# A minibinder for Hyphomicrobiales peptide deformylase

Target, peptide deformylase from Hyphomicrobiales: MTIRRILKFPHPDLRARAEVVTVFDDGLQQLVADLLDTMRDAPGIGITAPHVGVLKRVVVIELADGQGVRSYINPAIEWASDVLVRNMEGSVSMPGMNDEVERPAAIRIRYQDVSGTAQTQEADGLLAVCLQHEIDQLDGIFWLYRLSRLKRDRLIKRFEKQQRIQIA

Starting design, a 75-residue minibinder: KKLTKEELLKFLKRVAKDDRKEAEKLAIKLSKELGMKGIEKAAEIIMKKRGYEPYSEKFIELVWILSQLVKKEEQ

Modelled complex:
């Protein structure tokens, strides 16, 4: 069990595009296990390898929906609905900050499991929101950049104030 | 795939455990006055009772569950 350091906004790796995983070995399995442990410790419901400074296309999600831990390697959105929904989002990399983001209500993704086997999944509800959020992170799109500039600037100011209080 | 009220209540039980009935009651009450901000306030109260501070993504999960339950109550 290894807890990795979660990078905090505005770390530049949170804006970097993650690389495709081409090698499906024990190192990948260890990375997935570490991400799960790190996410649970935060605690979070989703995390990516970039959140811990590893620029690889790896996502781990765990919702309390009874379906257990989900791991996605090289996930990509294949289809997204025209129906949009607004849901509260945040990140392990910006704790305490939340706002509503508008996203497609349903998606279909392609991905690989940890052994490299191709998979497809349809998602709606909270899972769809989490998948889109984490895939954005793999593309270097930190969630607050989905907000209007006014909302983003307010959140950044709140986060900076929060960080100064914690240090003090 | 839309969740039934029963499935949402099971989801809520996993997140809010013994505080689940208070969470639902607060969300319904506060949403009548404050809409979505009321649901957020209800989730904040429950998360603090459960020791998630500073909280981020567990708050999001509870807000989502409560918002879905409030929608079903309005039907």
């Amino acid at each position: 069990m290894t807890i990795r350091r979660i990078l905090k906004f505005p770390h530049p790796d949170l804006r970097a595009r993650a690389e495709v995983v081409t090698v499906f070995d024990d190192g990948l399995q260890q990375l997935v296990a570490d991400l799960l442990d790190t996410m649970r410790d935060a605690p979070g419901i989703g995390i990516t390898a970039p959140h811990v400074g590893v620029l690889k296309r790896v996502v781990v999600i765990e919702l309390a929906d009874g379906q257990g831990v989900r791991s996605y390697i090289n996930p990509a959105i294949e289809w997204a609905s025209d129906v949009l929904v607004r849901n509260m989002e945040g990140s392990v990399s910006m704790p305490g900050m939340n706002d509503e983001v508008e996203r497609p209500a349903a998606i279909r993704i392609r991905y690989q499991d940890v052994s490299g086997t191709a998979q497809t999944q349809e998602a709606d509800g909270l899972l769809a929101v989490c998948l889109q959020h984490e895939i954005d992170q793999l593309d270097g799109i930190f969630w607050l950049y989905r907000l209007s500039r006014l909302k983003r600037d307010r959140l950044i100011k709140r986060f900076e104030k929060q960080q100064r209080i914690q240090i003090a | 795939k839309k969740l039934t009220k029963e499935e949402l209540l099971k989801f809520l039980k996993r997140v809010a455990k013994d505080d689940r009935k208070e969470a639902e009651k607060l969300a319904i009450k506060l949403s009548k006055e404050l809409g979505m901000k009321g649901i957020e306030k209800a989730a904040e109260i429950i998360m603090k009772k459960r020791g998630y501070e500073p909280y981020s993504e567990k708050f999001i999960e509870l807000v989502w569950i409560l918002s879905q339950l409030v929608k079903k109550e309005e039907q």

In the starting model, the binder's helix 4 lay across the target's P43–G46 stretch, its M88–V92 segment and L126. Binder helix 1 met the target loop carrying A64 and D65. All structures and binding effects described here were computed, and none was measured. Each variant was built on the best design up to that point, called the current lead.

## Helix 4

Relative to the starting design, E57D with K58L was predicted to strongly disfavor complex formation. Binder E57 had rested on target G44 and I45 and hydrogen-bonded to the backbone of I45, G46 and V92. Aspartate, one carbon shorter, kept only the G44 contact, while L58 lost the lysine's contact with target P43. The binder shifted, and helix 1 left target A64 and D65. Lost reach at 57 was a plausible cause, though the two changes could not be separated.

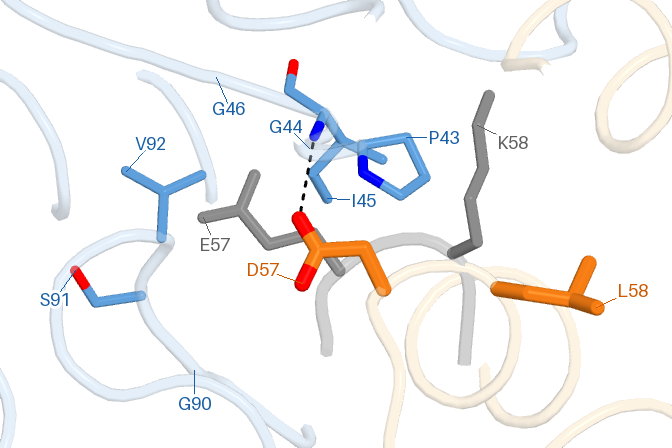
E57D and K58L near target P43–G46 and V92, with old side chains in gray, new ones in orange and target residues in blue. Throughout, dashed lines are the polar contacts of just the one model drawn; the description keeps to bonds found in a majority of the models.

E57H with I60V was a large predicted loss for binding. The complex could not be modelled reliably, so the new contacts were unknown. A rigid histidine ring may have been unable to reproduce the glutamate's hydrogen bonds. Valine also took a carbon from the side chain that had lain against target M88, E89 and G90.

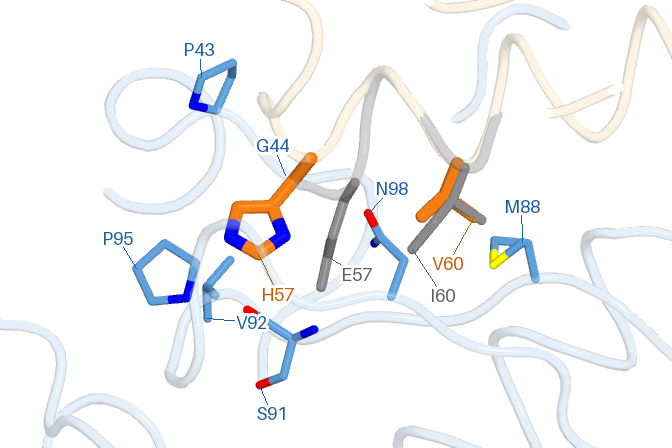
E57H and I60V with target G44, M88, S91 and V92.

For I60E with E61I, the prediction was a steep loss of affinity, again without a dependable binding geometry. The pair put an acid where binder I60 had touched target M88 and the acidic E89. It also removed the carboxylate of binder E61, a residue that had contacted target I45 and L126 and hydrogen-bonded to the A64 backbone. Either could have been costly.

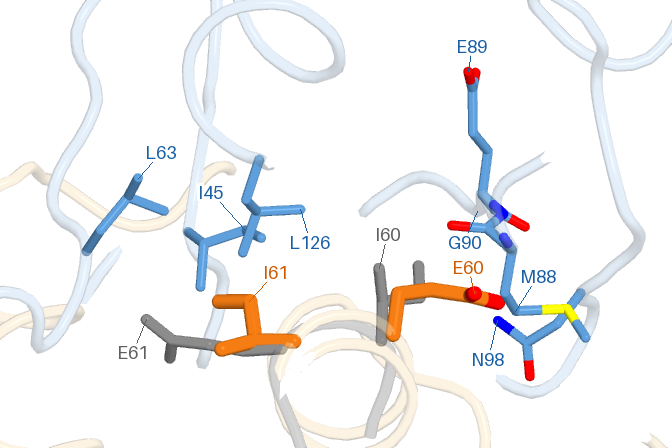
I60E and E61I laid onto the earlier pose, near target I45, M88, E89 and L126.

## Helix 1 and the target's A64 loop

F11Y with R14Y appeared to disfavor the modelled complex. Binder Y11 touched target A64 and D65 just as phenylalanine had. Y14 stayed against A64 but lacked the arginine's hydrogen bond to its backbone, the most visible difference between the two models.

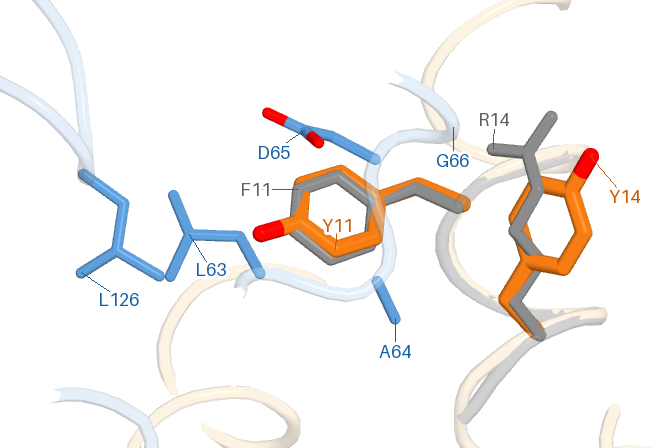
F11Y and R14Y beside target L63–G66.

R14V alone was computed to be a large loss for binding. Valine still touched target A64, but its short hydrocarbon side chain could not donate a hydrogen bond. This suggested that the loop needed a polar partner at 14 and that contact alone was insufficient.

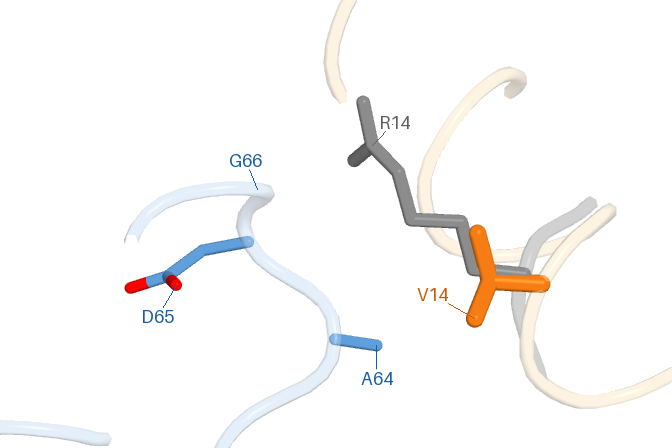
R14V next to target A64, D65 and G66.

With F11R, predicted affinity fell sharply, and the binder could not be placed with confidence. Binder F11 had lain against target A64 and D65, so an arginine might have been expected to pair with the aspartate. A second positive charge one helical turn from binder R14 may have been unfavorable, but no contacts were available to confirm that.

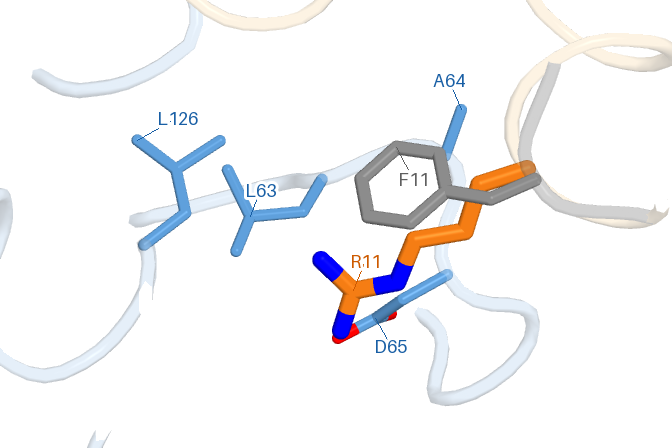
F11R laid onto the earlier pose, near target A64, D65 and L126.

## Around the target's P43

K58A seemed to disfavor complex formation in the model. Alanine did not maintain the lysine's contact with target P43. As in the variant containing K58L, the pose moved and helix 1 lost target A64 and D65, while binder K5 found new partners, here target R40 and E62. The lysine therefore probably helped set the orientation of the whole binder.

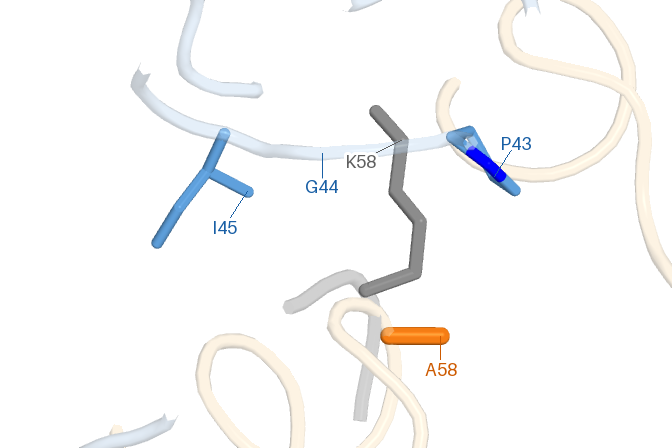
K58A beside target P43, G44 and I45.

M36K with S56A was a major predicted loss for binding, and no trustworthy pose emerged. Binder M36 had only grazed target E100, and binder S56 had only grazed target P43. Such faint contacts did not explain the result.

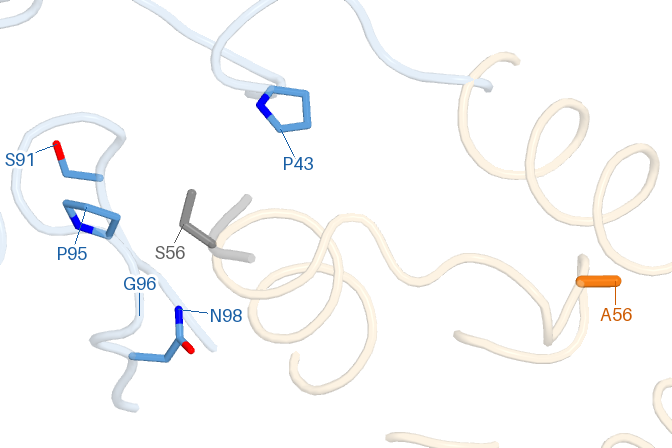
S56A laid onto the earlier pose, near target P43, P95 and N98.

## The flanks at the target's A64 and M88

For F11Q with I60V, the predicted outcome was a gain of affinity, and this variant became the current lead. Binder Q11 kept the contacts with target A64 and D65, offering a neutral amide beside the acid. V60 stayed on target M88 and E89 but no longer touched G90. The contacts neither explained the gain nor assigned it to one change. They did show that valine could fit at 60, which pointed to histidine as the likelier problem in the earlier E57H pair.

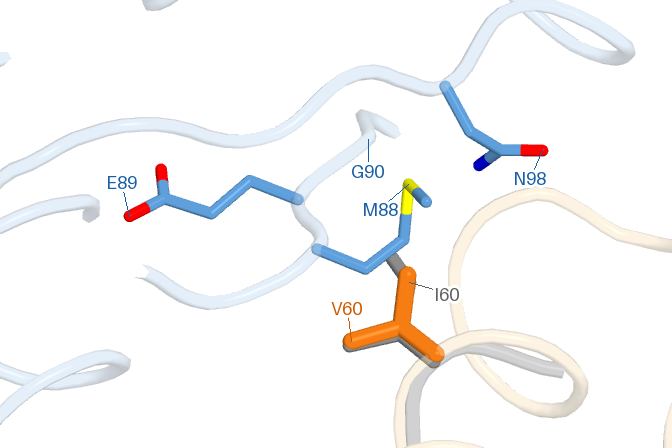
I60V against target M88, E89, G90 and N98.

Relative to this lead, R14L was predicted to strongly disfavor the complex. Leucine made no lasting contact with the target, so the hydrogen bond to the A64 backbone disappeared. Binder Q11 also came away from target A64 and D65. New contacts from binder S56 to target P43 and from binder F59 to target M88 did not compensate. Tyrosine, valine and leucine at 14 had now all lost the same bond.

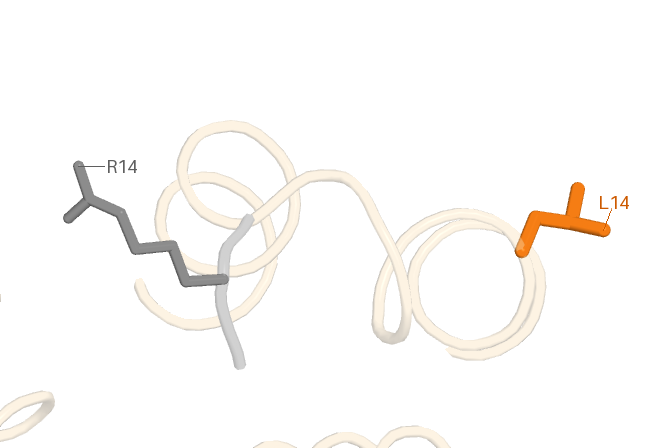
R14L with the old binder laid onto the new pose and no target residue close enough to be drawn.

S56K with E61L was a large computed loss for binding and gave no reliable complex. Binder E61 had sat among target I45, L63, A64 and L126, a greasy setting that might seem to suit leucine. However, a leucine side chain could not hydrogen-bond to the A64 backbone. Lysine at 56 also added bulk and charge where serine had just brushed target N98, so the cause remained uncertain.

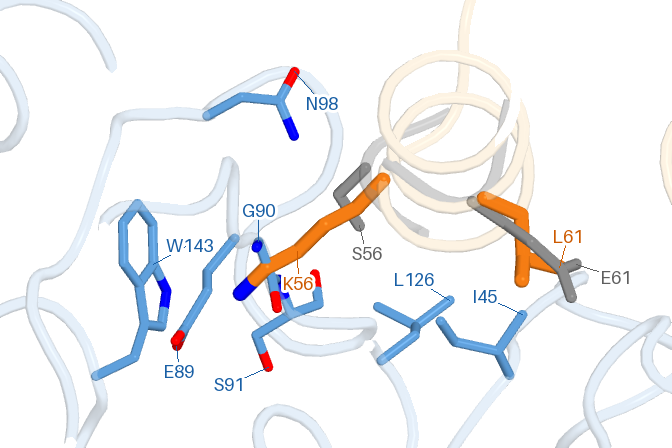
E61L and S56K laid onto the earlier pose, near target I45, N98 and L126.

## The start of helix 4 and the loop before it

E57Q brought a predicted gain of affinity and was carried forward. Binder E57 had hydrogen-bonded to the backbone of target I45, G46 and V92, but its charge lay close to target E134. Glutamine kept the packing against target G44, I45 and S91 and the bonds to I45 and G46, and it bonded to G90 in place of V92. The amide probably preserved the reach of glutamate while relieving the repulsion. Unlike a carboxylate, it could also donate hydrogen bonds.

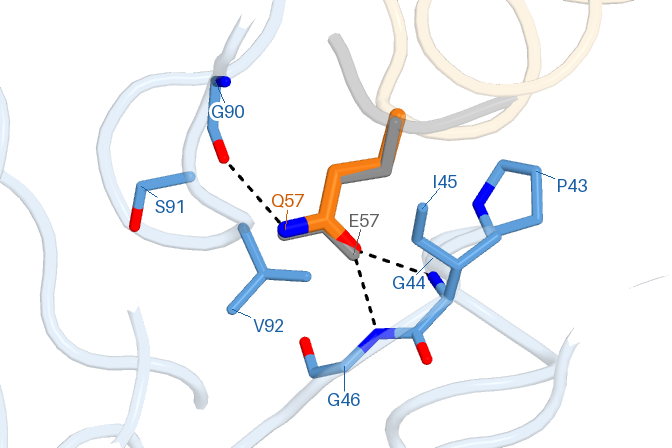
E57Q among target G44–G46 and G90–V92.

S56P with F59L appeared to favor the modelled complex, and both changes joined the current lead. Binder P56 packed against target P43, which serine had hardly reached, and L59 lay on target M88, whereas phenylalanine had faced N98. The preceding binder loop also found new contacts. Its P54 met target P95 and Q162, and its Y55 exchanged packing on target G96 and a hydrogen bond to N98 for a backbone-to-backbone bond with G96. Proline may have stiffened the entry to the helix while leucine supplied a nonpolar partner for the methionine, but neither change was tested alone.

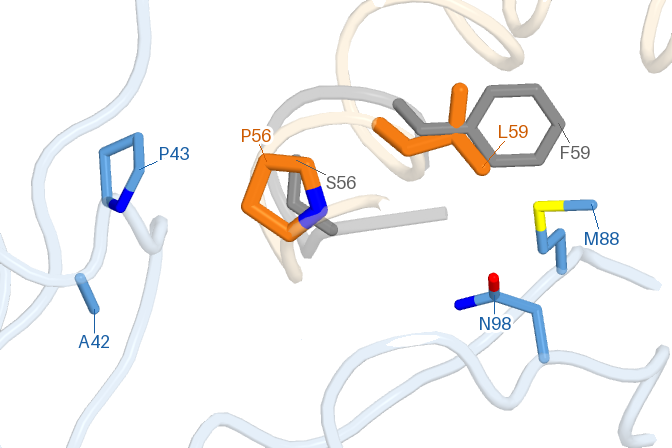
F59L and S56P with target A42, P43, M88 and N98.

M36E with K58H was a large predicted loss for binding. Binder E36 placed a negative charge near target E100. H58 still touched target P43 but lost the backbone-to-backbone hydrogen bond that K58 made with it in the lead. Binder Q57 also lost its packing on target S91 and V92, and binder V60 left target I45. Both repulsion and a poorer seating of helix 4 could have contributed.

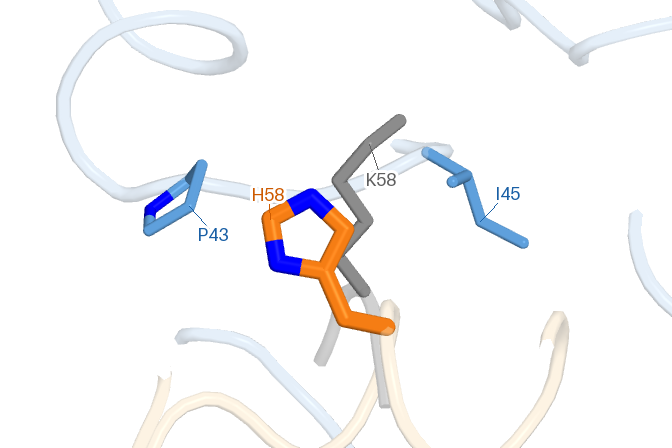
K58H beside target P43 and I45.

For K58D, the prediction was a severe loss of affinity, with no credible placement of the binder. Aspartate reversed the charge and lacked the long aliphatic stem with which lysine had probably covered target P43.

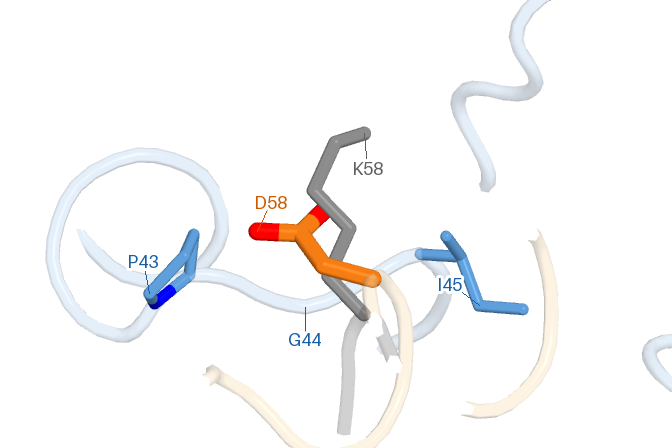
K58D laid onto the earlier pose, near target P43, G44 and I45.

V60L with E61D was predicted to strongly disfavor complex formation, and the pose was again unresolved. Leucine may have fitted poorly where the β-branched valine sat among target I45, M88 and E89. Aspartate may have been too short to hold the glutamate's bond to the target A64 backbone. Both changes were chemically conservative, so shape or reach was the likelier cause.

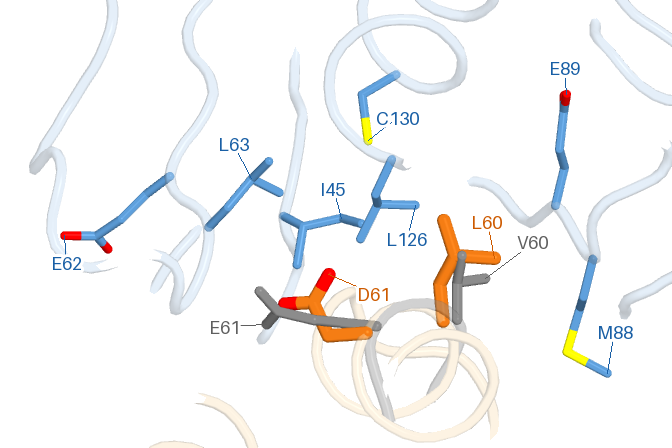
V60L and E61D laid onto the earlier pose, near target I45, L63, M88 and L126.

K58R was a computed loss for binding. Arginine kept the positive charge but lay against target I45, giving up both the packing and the backbone bond with P43. Binder V60 lost its own contact with I45. Charge alone evidently did not replace the fit of lysine.

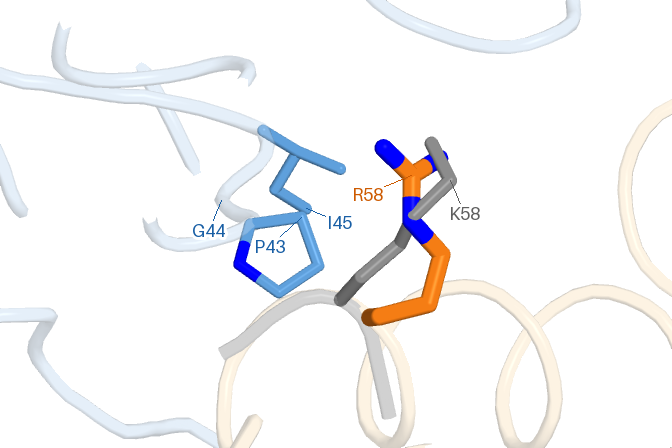
K58R next to target P43, G44 and I45.

## The final complex

The best design carried F11Q, S56P, E57Q, F59L and I60V. It was predicted to bind far better than the starting design, and its interface was modelled with confidence.

Final sequence: KKLTKEELLKQLKRVAKDDRKEAEKLAIKLSKELGMKGIEKAAEIIMKKRGYEPYPQKLVELVWILSQLVKKEEQ

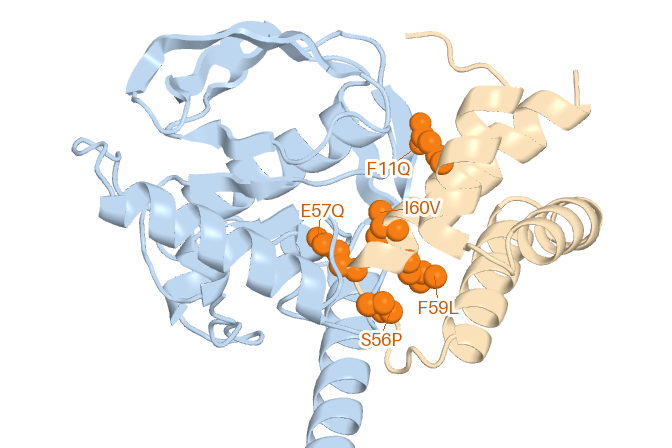
The whole final complex, with the target in pale blue, the binder in pale orange and side chains that differ from the start as orange spheres.

## What the target wants from a binder

The predictions favored an interface centered on helix 4, with long polar side chains reaching the target's backbone. Binder position 57 did best with neutral glutamine, which bonded to target I45, G46 and G90 without bringing a charge near E134. Lysine at 58 held target P43, and glutamate at 61 bonded to target A64, although 61 was only ever changed alongside another position. On helix 1, arginine at 14 supplied another hydrogen bond to the same target residue.

Around these anchors, the models favored proline at 56 against target P43, leucine at 59 and valine at 60 against target M88, and glutamine at 11 beside target D65, each adopted as part of a pair. Binder W64 rested on target G125 and L126 and was never varied.

The predictions argued against losing the hydrogen bond at 14, placing arginine at 11, or replacing the lysine at 58, even with arginine. Paired changes also cautioned against shortening 57 or 61, making 61 nonpolar, and adding acids near target E89 or E100.